Interviewer: A phenylalanine sits on a strand amid the site's glutamates, histidines and proline-bearing loops. It belongs to our target, endoribonuclease YbeY from Myxococcales, which faces a 90-residue minibinder.

Target sequence: MTPRIDLAVERTGVLTPARVRALARRVRKAARAMGCIPEEIDGIELRIVDDPRMQELKAAHLGVAEATDVLAFPAGDALPGEEAPGLGEVVLNRDAVARQAVRPGPDGWLDEATSLAIHGVAHLMGHDHHPRQAARRMLACERRGSRAVGLPCVRPYGGQ

Starting binder: MFYGARRFVRRVVRNIEKRFKNVDNPEMRELLEELKNEDNSSERLLSLLEKLADVLEKQVPGERSKELAEAIRKRVEKFKSGDAVYFSRR

This is the structural model for those sequences.
Amino acid sequence: MTPRIDLAVERTGVLTPARVRALARRVRKAARAMGCIPEEIDGIELRIVDDPRMQELKAAHLGVAEATDVLAFPAGDALPGEEAPGLGEVVLNRDAVARQAVRPGPDGWLDEATSLAIHGVAHLMGHDHHPRQAARRMLACERRGSRAVGLPCVRPYGGQ
Amino acid sequence: MFYGARRFVRRVVRNIEKRFKNVDNPEMRELLEELKNEDNSSERLLSLLEKLADVLEKQVPGERSKELAEAIRKRVEKFKSGDAVYFSRR
């Protein structure tokens, strides 16, 4: 059975269904290469939002009303008797993706969105970029995911 | 606002419907129906979850209900603390 990533798009007017499906396929493939088992991949939710929505989410959770590029919300521990709670949710800011994309156009957007989603999935897996040794492990994980889908080598973090 | 609360609620409801379906407790049943209401705010959902944990602990006999109550409270605490939010700066 092929694992599926649930995908919710709150603002669909700028993204075609085909592009959304392509993103989900790439993230699924990357997650596999990063070490996620099928049950974990099936339990990843990927949500695409805009600047205002991301600003709301960040203000609500971190007390800072700033739009950022990606948030990750891990599912947490399994409930008693629950075998596969899933990893959690990655929320991507489509506007930040567009601003950060190296190449213009849909392919550049897709590459950047995939790169940020890989970052989010690494957090869902329990990685952190503090302290330095954890950051090295997280970077290696992201590089495995990126390589699997043909993305450029992920650069080391500079304090996040 | 507590992102992910609706998803957690779905996990809790599923858990109870599978493991506690033979429990005859009207208050638990009423809380489950309220939790399923799609119009609830995330704040409302967390309040209902706290009430559900209280009912499970105090009114539903057995260790399984107490374990679930503790798990629910633990997760509600993490939502309230803003735990597990990460971002990328490029």
């Amino acid at each position: 059975m092929t694992p599926r990533i649930d995908l919710a798009v709150e603002r669909t007017g700028v993204l075609t269904p085909a592009r959304v499906r392509a993103l989900a396929r790439r993230v699924r493939k990357a997650a596999r290469a990063m070490g996620c088992i099928p049950e974990e991949i099936d339990g990843i939710e990927l949500r695409i939002v805009d600047d205002p929505r991301m600003q709301e989410l960040k203000a609500a959770h971190l007390g800072v009303a700033e739009a950022t590029d990606v948030l990750a919300f891990p599912a947490g521990d399994a409930l008693p008797g629950e075998e596969a709670p899933g990893l959690g949710e990655v929320v991507l800011n489509r506007d930040a993706v567009a601003r950060q994309a190296v190449r213009p156009g849909p392919d550049g957007w897709l590459d950047e969105a995939t790169s940020l989603a890989i970052h989010g999935v690494a957090h869902l897996m329990g990685h952190d970029h503090h302290p330095r040794q954890a950051a090295r492990r997280m970077l290696a994980c992201e590089r495995r995911g990126s390589r699997a889908v043909g993305l450029p080598c992920v650069r080391p973090y500079g304090g996040q | 606002m507590f992102y992910g609360a609706r998803r957690f609620v779905r996990r809790v409801v599923r858990n109870i419907e599978k493991r506690f379906k033979n429990v005859d407790n009207p208050e638990m049943r009423e809380l489950l129906e309220e939790l399923k209401n799609e119009d609830n705010s995330s704040e409302r959902l967390l309040s209902l979850l706290e009430k559900l944990a209280d009912v499970l602990e105090k009114q539903v006999p057995g260790e399984r209900s107490k374990e679930l109550a503790e798990a629910i409270r633990k997760r509600v605490e993490k939502f309230k603390s803003g735990d597990a939010v990460y971002f990328s700066r490029r």

How does the binder sit?

Designer: Its Tyr3 lies against that ring, target Phe73. Its first and fourth helices meet the target loop carrying Leu79 and Pro80, and its tail runs beside the strand at target Ala72. All structures and all verdicts on binding here come from computation, not measurement.

Interviewer: What do Asn15→Tyr and Lys74→Glu do to the binder?

Designer: By the model, it is less likely to bind. In the first helix, Tyr15 keeps the hydrogen bond to target Pro80's backbone and leans on the loop, but binder Arg19 and Ala71 no longer rest against that proline. Glu74, in the fourth helix, forfeits a salt bridge to target Asp77. Either swap could be responsible.

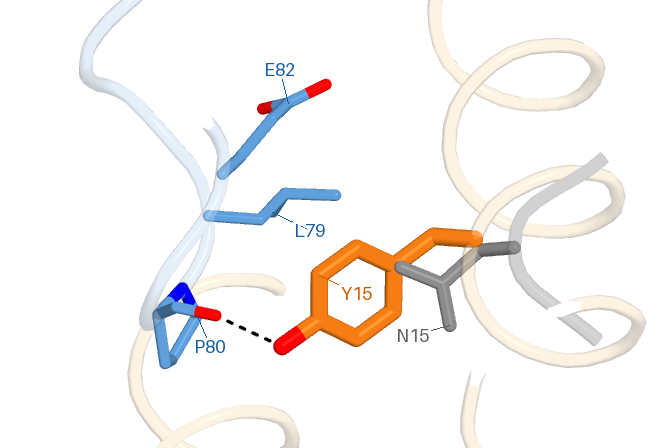
Asn15→Tyr near target Leu79, Pro80 and Glu82, with the old side chain gray, the new one orange and target residues blue. Only one of the repeated predictions is pictured each time, with dashes for its possible hydrogen bonds; some don't hold up in repeat predictions, and the text doesn't count them.

Interviewer: And Tyr3→Phe with Glu67→Arg?

Designer: The predicted chance of binding is about the same, so the start remains the running best. Lacking a hydroxyl, Phe3 loses the hydrogen bonds to target Arg47 and Glu89, and lies against Arg47 and Leu57. Arg67, in the fourth helix, meets target Pro80 more fully. The hydroxyl may be dispensable.

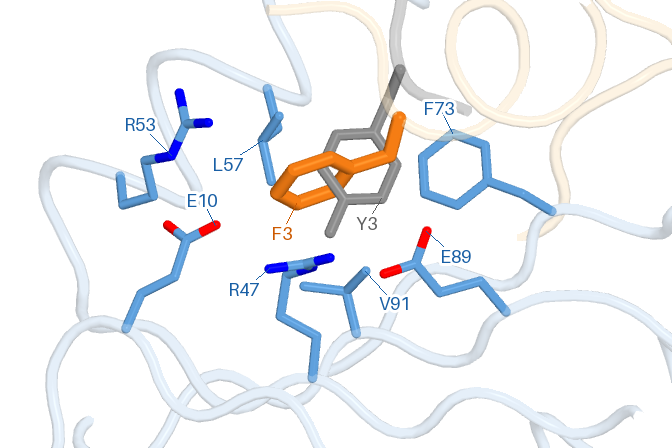
Tyr3→Phe among target Arg47, Leu57, Phe73 and Glu89.

Interviewer: In the tail, what about Tyr86→Phe and Ser88→Tyr?

Designer: The model finds binding about as likely as before. Residue 86 trades its backbone bond with target Ala72, and its place by Pro74 and His123, for contact with His61 and Phe73. Tyr88 reaches target Lys58, Leu62 and Thr68. The tail seems able to settle in different ways.

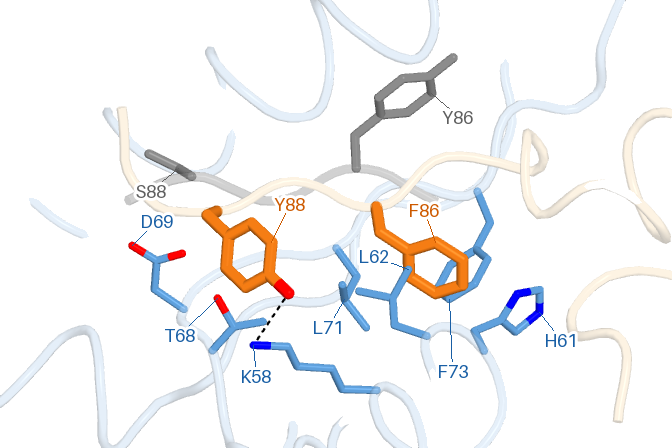
Tyr86→Phe and Ser88→Tyr with target Lys58, His61, Leu62, Thr68 and Phe73.

Interviewer: Suppose we take Phe2→Ala and Arg75→Phe?

Designer: The computed odds hardly move. Phe2 only grazed target His61. Arg75, in the fourth helix, hydrogen-bonded to the backbone of target Pro74 and Ala75, which a phenyl ring cannot do. Those bonds appear expendable here.

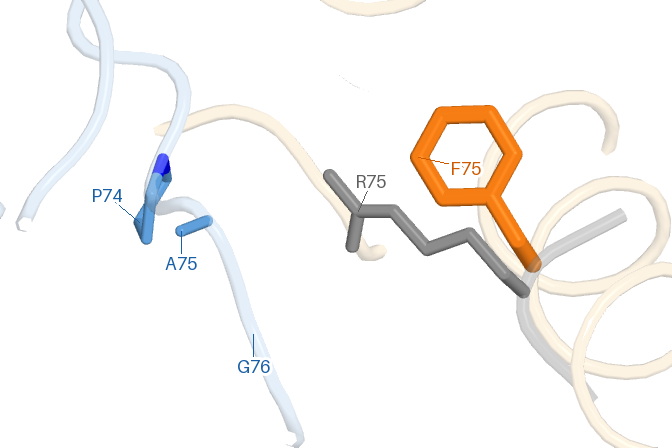
Arg75→Phe beside target Pro74, Ala75 and Gly76.

Interviewer: How do Phe8→Asn and Ala84→Tyr fare?

Designer: That design is less likely to bind, the model says. Asn8 gives up the first helix's greasy contact with target Leu79. Tyr84 engages target His61 and Phe73, while binder Tyr3 loses His61. Both lost nonpolar contact and competition between the tyrosines are plausible causes.

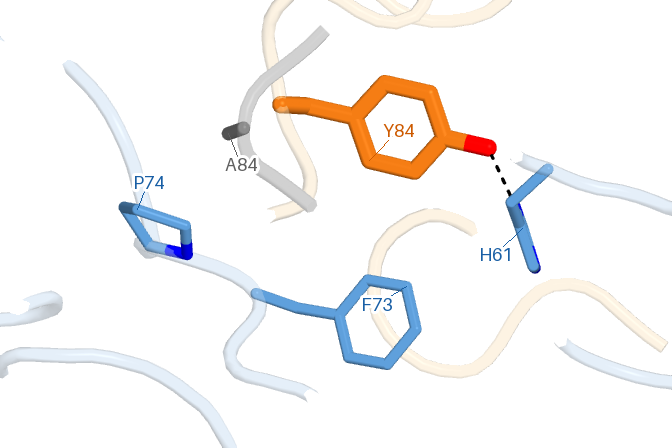
Ala84→Tyr with target His61, Phe73 and Pro74.

Interviewer: What comes of Tyr86→Asp and Arg89→Lys?

Designer: Binding becomes less likely in the prediction. Asp86 forms a salt bridge with target Lys58, but sits near the like-charged Glu66 and abandons Ala72, Pro74 and His123. Lys89 gains contacts with target Asp69, Ser115, Leu116 and His119. New contacts alone evidently need not help.

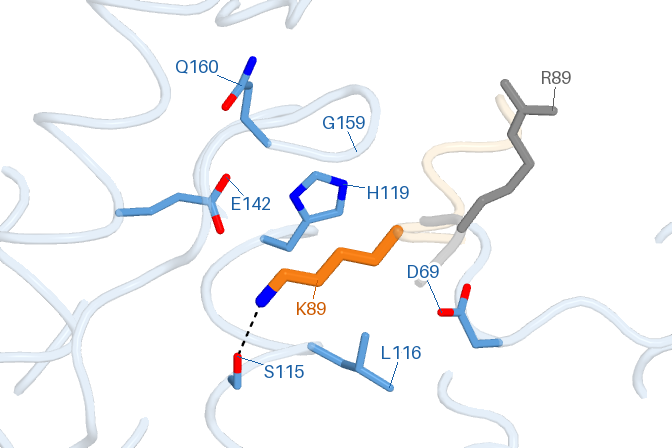
Arg89→Lys near target Asp69, Ser115, Leu116 and His119.

Interviewer: And Val12→Tyr with Leu68→Val?

Designer: This binder is far less likely to bind, by the model, which cannot place it with any certainty. Leu68 rested against target Leu79 from the fourth helix, and Val12 skimmed it from the first. Enlarging one and shrinking the other may spoil that pocket or the fold, but there are no reliable new contacts to judge from.

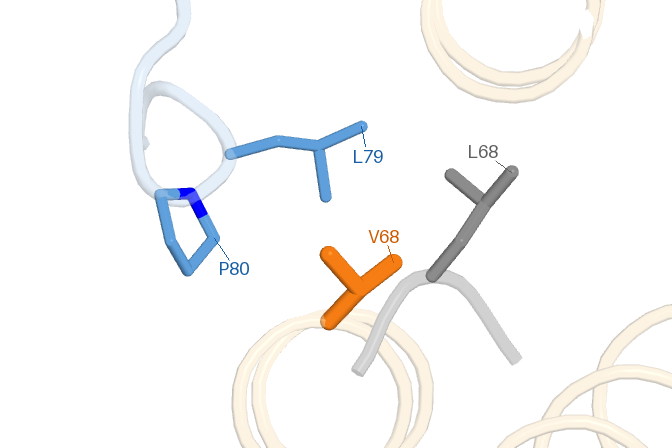
Leu68→Val with target Leu79 and Pro80.

Interviewer: What about Lys74→Arg and Arg89→Glu?

Designer: The predicted likelihood holds roughly steady. Arg74 keeps the positive charge but not the salt bridge to target Asp77. In the tail, Glu89 lies against target His129, where the arginine merely brushed Asp69.

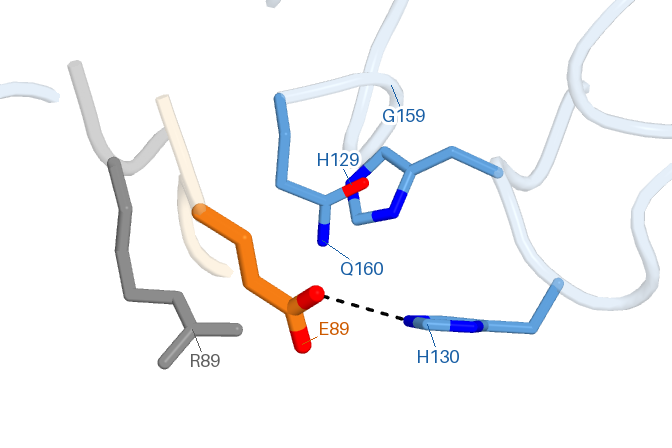
Arg89→Glu near target His129 and His130.

Interviewer: And at the same positions, Lys74→Leu and Arg89→Met?

Designer: The model rates this about as likely to bind as the running best, still the start. Leu74 finds no lasting partner, and Met89 only skims target Lys58, Glu66 and Thr68. The Asp77 bridge looks optional, so its loss alone probably does not explain the earlier design with Glu74.

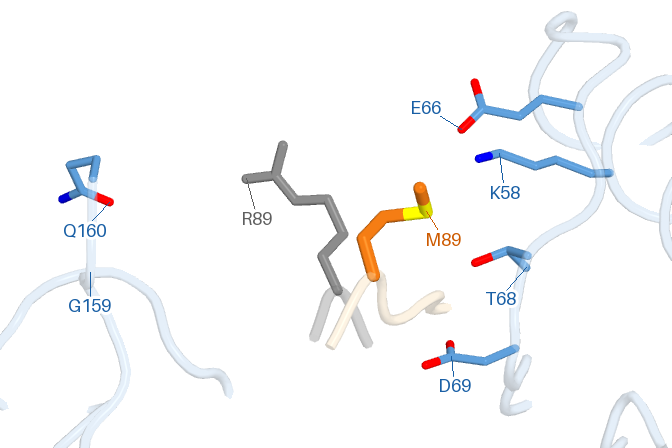
Arg89→Met near target Lys58, Glu66 and Thr68.

Interviewer: How about Tyr3→Phe with Phe87→Asp?

Designer: By the model, this design is more likely to bind, and it becomes the running best with both swaps. Phe87 touched target Leu62. Asp87 keeps that contact, adds Leu71, and forms a salt bridge with Lys58 and a hydrogen bond with Thr68, which suits this partly polar patch. Phe3 lies against target Arg47, Arg53 and Leu57. Its earlier neutral showing points toward the aspartate, but neither swap is tested alone.

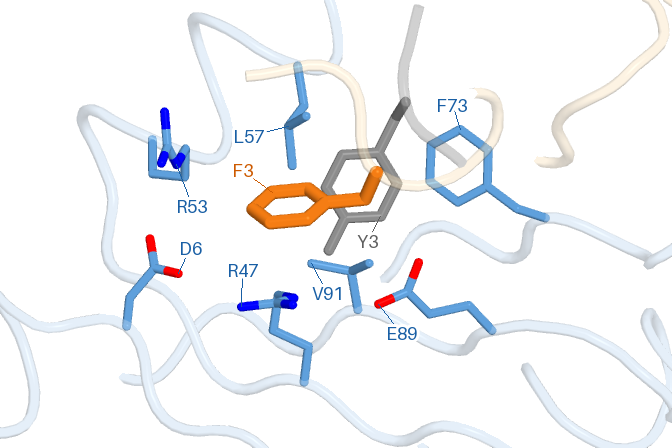
Tyr3→Phe with target Arg47, Arg53, Leu57 and Phe73.

Interviewer: From there, what do Gly4→Arg and Arg7→Tyr do?

Designer: They leave it less likely to bind in the model. Arg4 reaches target Phe73 and Pro74's backbone. Tyr7, in the first helix, hydrogen-bonds to the backbone of target Gly43 and Gly88 but cannot keep the salt bridge to Glu45. The lost charge pair may matter, as may the bulk replacing glycine.

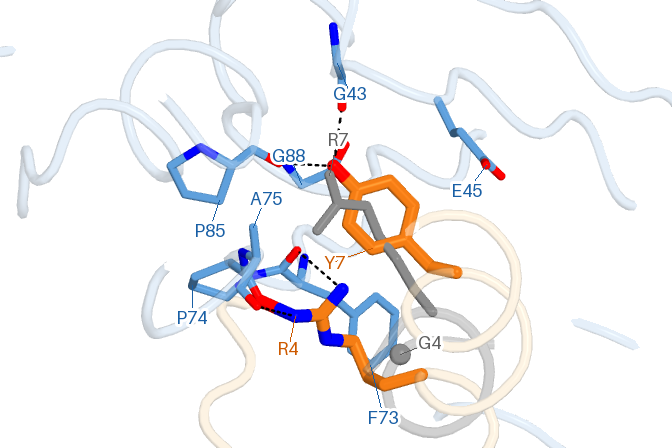
Arg7→Tyr and Gly4→Arg with target Gly43, Glu45, Phe73, Pro74 and Gly88.

Interviewer: And Asn15→Leu with Ser88→Asp?

Designer: The computed likelihood of binding falls. Leu15 touches target Leu79 but loses the hydrogen bond to Pro80's backbone. Asp88 keeps the backbone pairing with target Val70 and bonds to Thr68, yet puts its negative charge beside Asp69. Repulsion and the lost bond are both candidates.

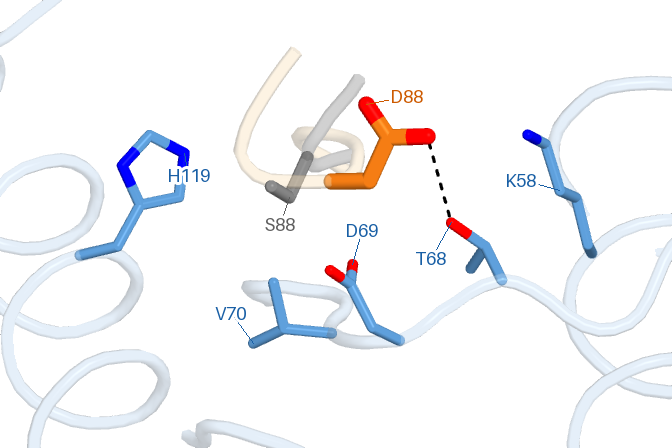
Ser88→Asp with target Thr68, Asp69 and Val70.

Interviewer: What happens with Glu67→Ile and Gly82→Ser?

Designer: The model judges binding less likely. Ile67 rests on target Pro80 as the glutamate did, and loop residue 82 still only grazes target His61 and Leu62. The contacts offer no clear explanation.

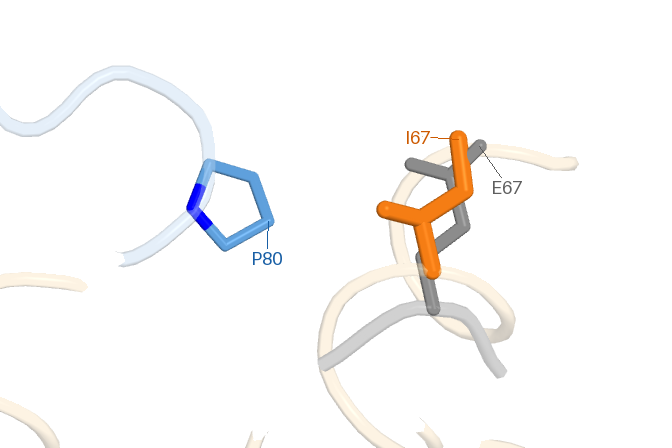
Glu67→Ile beside target Pro80.

Interviewer: Consider Arg11→Gly and Arg89→Tyr.

Designer: That binder is predicted to be far less likely to bind. Arg11 tied the first helix to the target loop, bonding to the backbone of Ala75 and Asp77 and pairing with Glu82. Glycine does none of this and tends to loosen helices. Tyr89 gains target His119 and Tyr157. Since position 89 tolerates other swaps, I suspect the loss of Arg11, though the pair is not separated.

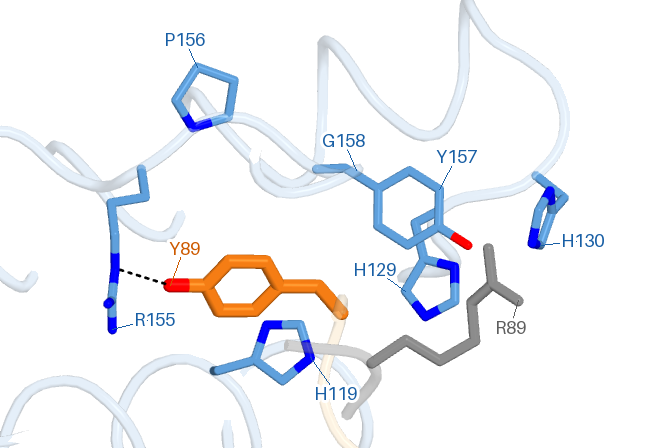
Arg89→Tyr near target His119, His129 and Tyr157.

Interviewer: What about Arg7→Asn and Ala71→Met?

Designer: It is less likely to bind, by the model. Met71 extends from the fourth helix over target Leu79 and Pro80, but the short, neutral Asn7 scarcely reaches target Glu45. Both designs that replace Arg7 lose this salt bridge and fare worse, suggesting that it matters.

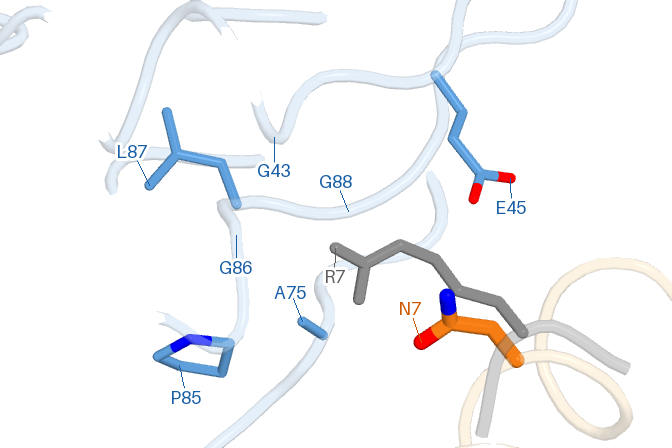
Arg7→Asn with target Gly43, Glu45, Ala75 and Pro85.

Interviewer: And Arg19→Glu with Ser42→Phe?

Designer: The model makes this design more likely to bind, so both swaps join the running best. Glu19, in the first helix, largely lets go of target Pro80 and Gly81. In the third helix, where serine had no steady partner, Phe42 covers target Ala60 and His61. That added surface could explain the gain, though the swaps share the credit.

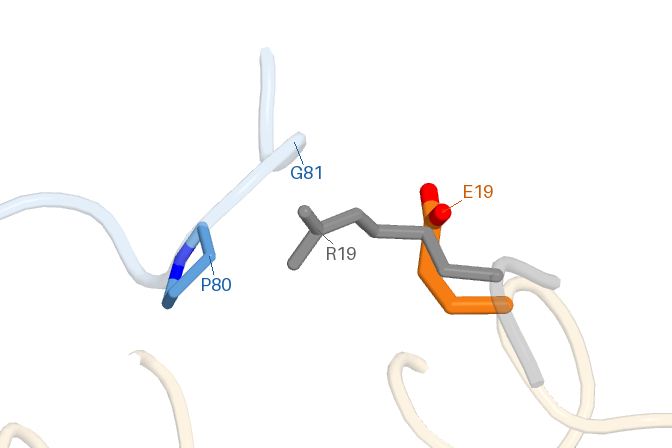
Arg19→Glu near target Pro80 and Gly81.

Interviewer: How do Glu67→Arg and Arg90→Gln compare with that?

Designer: Binding is about equally likely in the prediction, so neither is kept. Arg67 maintains contact with target Pro80. At the binder's tip, Arg90 only brushed target His129 and His130, so Gln90 loses little by making no lasting contact.

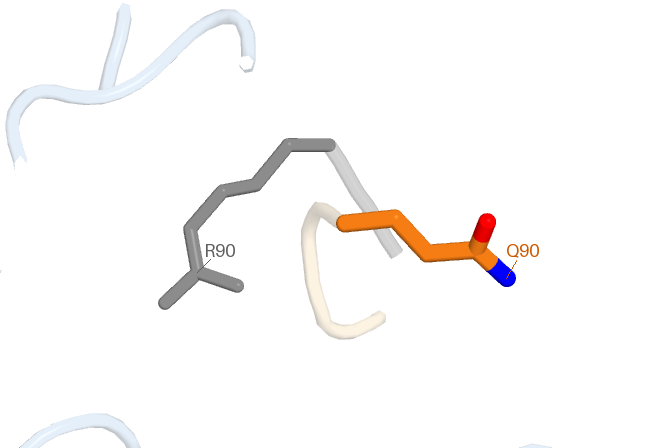
Arg90→Gln, with the old binder laid onto the new pose and no target residue close enough to draw.

Interviewer: And Phe3→Glu with Arg75→Gln?

Designer: By the model, the binder becomes less likely to bind. Glu3 gains a salt bridge with target Arg47 but leaves the nonpolar Val49, Leu57 and Val91. Gln75 drops the bond to target Pro74's backbone. An earlier design tolerates that loss, so the missing ring is the stronger suspect.

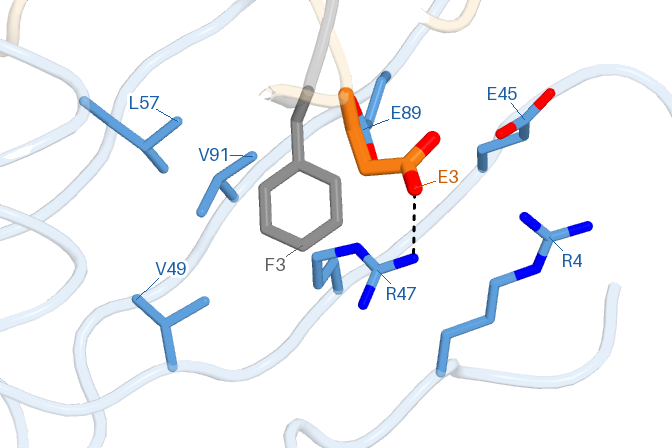
Phe3→Glu among target Arg47, Val49, Leu57, Glu89 and Val91.

Interviewer: Which design comes out best overall?

Designer: The one carrying Tyr3→Phe, Arg19→Glu, Ser42→Phe and Phe87→Asp. By the model, it is far more likely to bind than the start, and its interface is confidently predicted.

Final binder: MFFGARRFVRRVVRNIEKEFKNVDNPEMRELLEELKNEDNSFERLLSLLEKLADVLEKQVPGERSKELAEAIRKRVEKFKSGDAVYDSRR

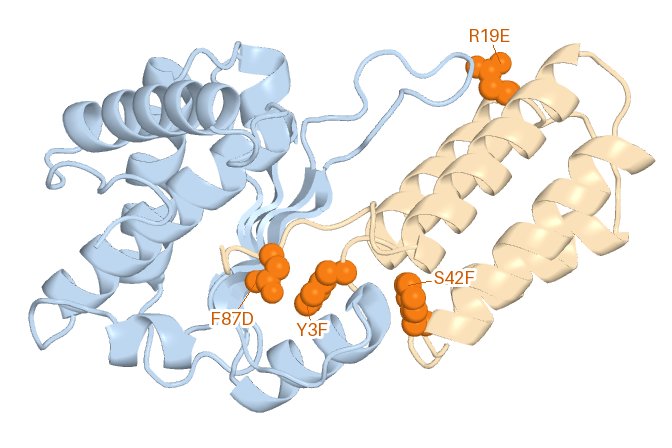
The whole final complex, with the target pale blue, the binder pale orange and side chains that differ from the start as orange spheres.

Interviewer: So what does this target want from a binder?

Designer: Allowing that every swap comes paired, the predictions favor an aromatic ring at binder position 3, over target Val49, Leu57 and Val91. They favor arginines at 7 and 11, reaching target Glu45 and Glu82 and the nearby backbone. Around target Leu79 and Pro80, they favor the binder's nonpolar Phe8, Val12 and Leu68, with Asn15 bonding to the loop.

The best design also puts Phe42 against target Ala60 and His61, and Asp87 by target Lys58 and Thr68. An aromatic at 86 and a serine at 88 suit the tail's backbone pairing with target Ala72 and Val70. Binder positions 74, 75, 89 and 90 look more forgiving.

The predictions argue against removing Arg7 or Arg11, resizing the side chains around target Leu79, or replacing the ring at binder position 3 with a charge. They also disfavor aspartate at 86 or 88, where it lands beside the target's own acids.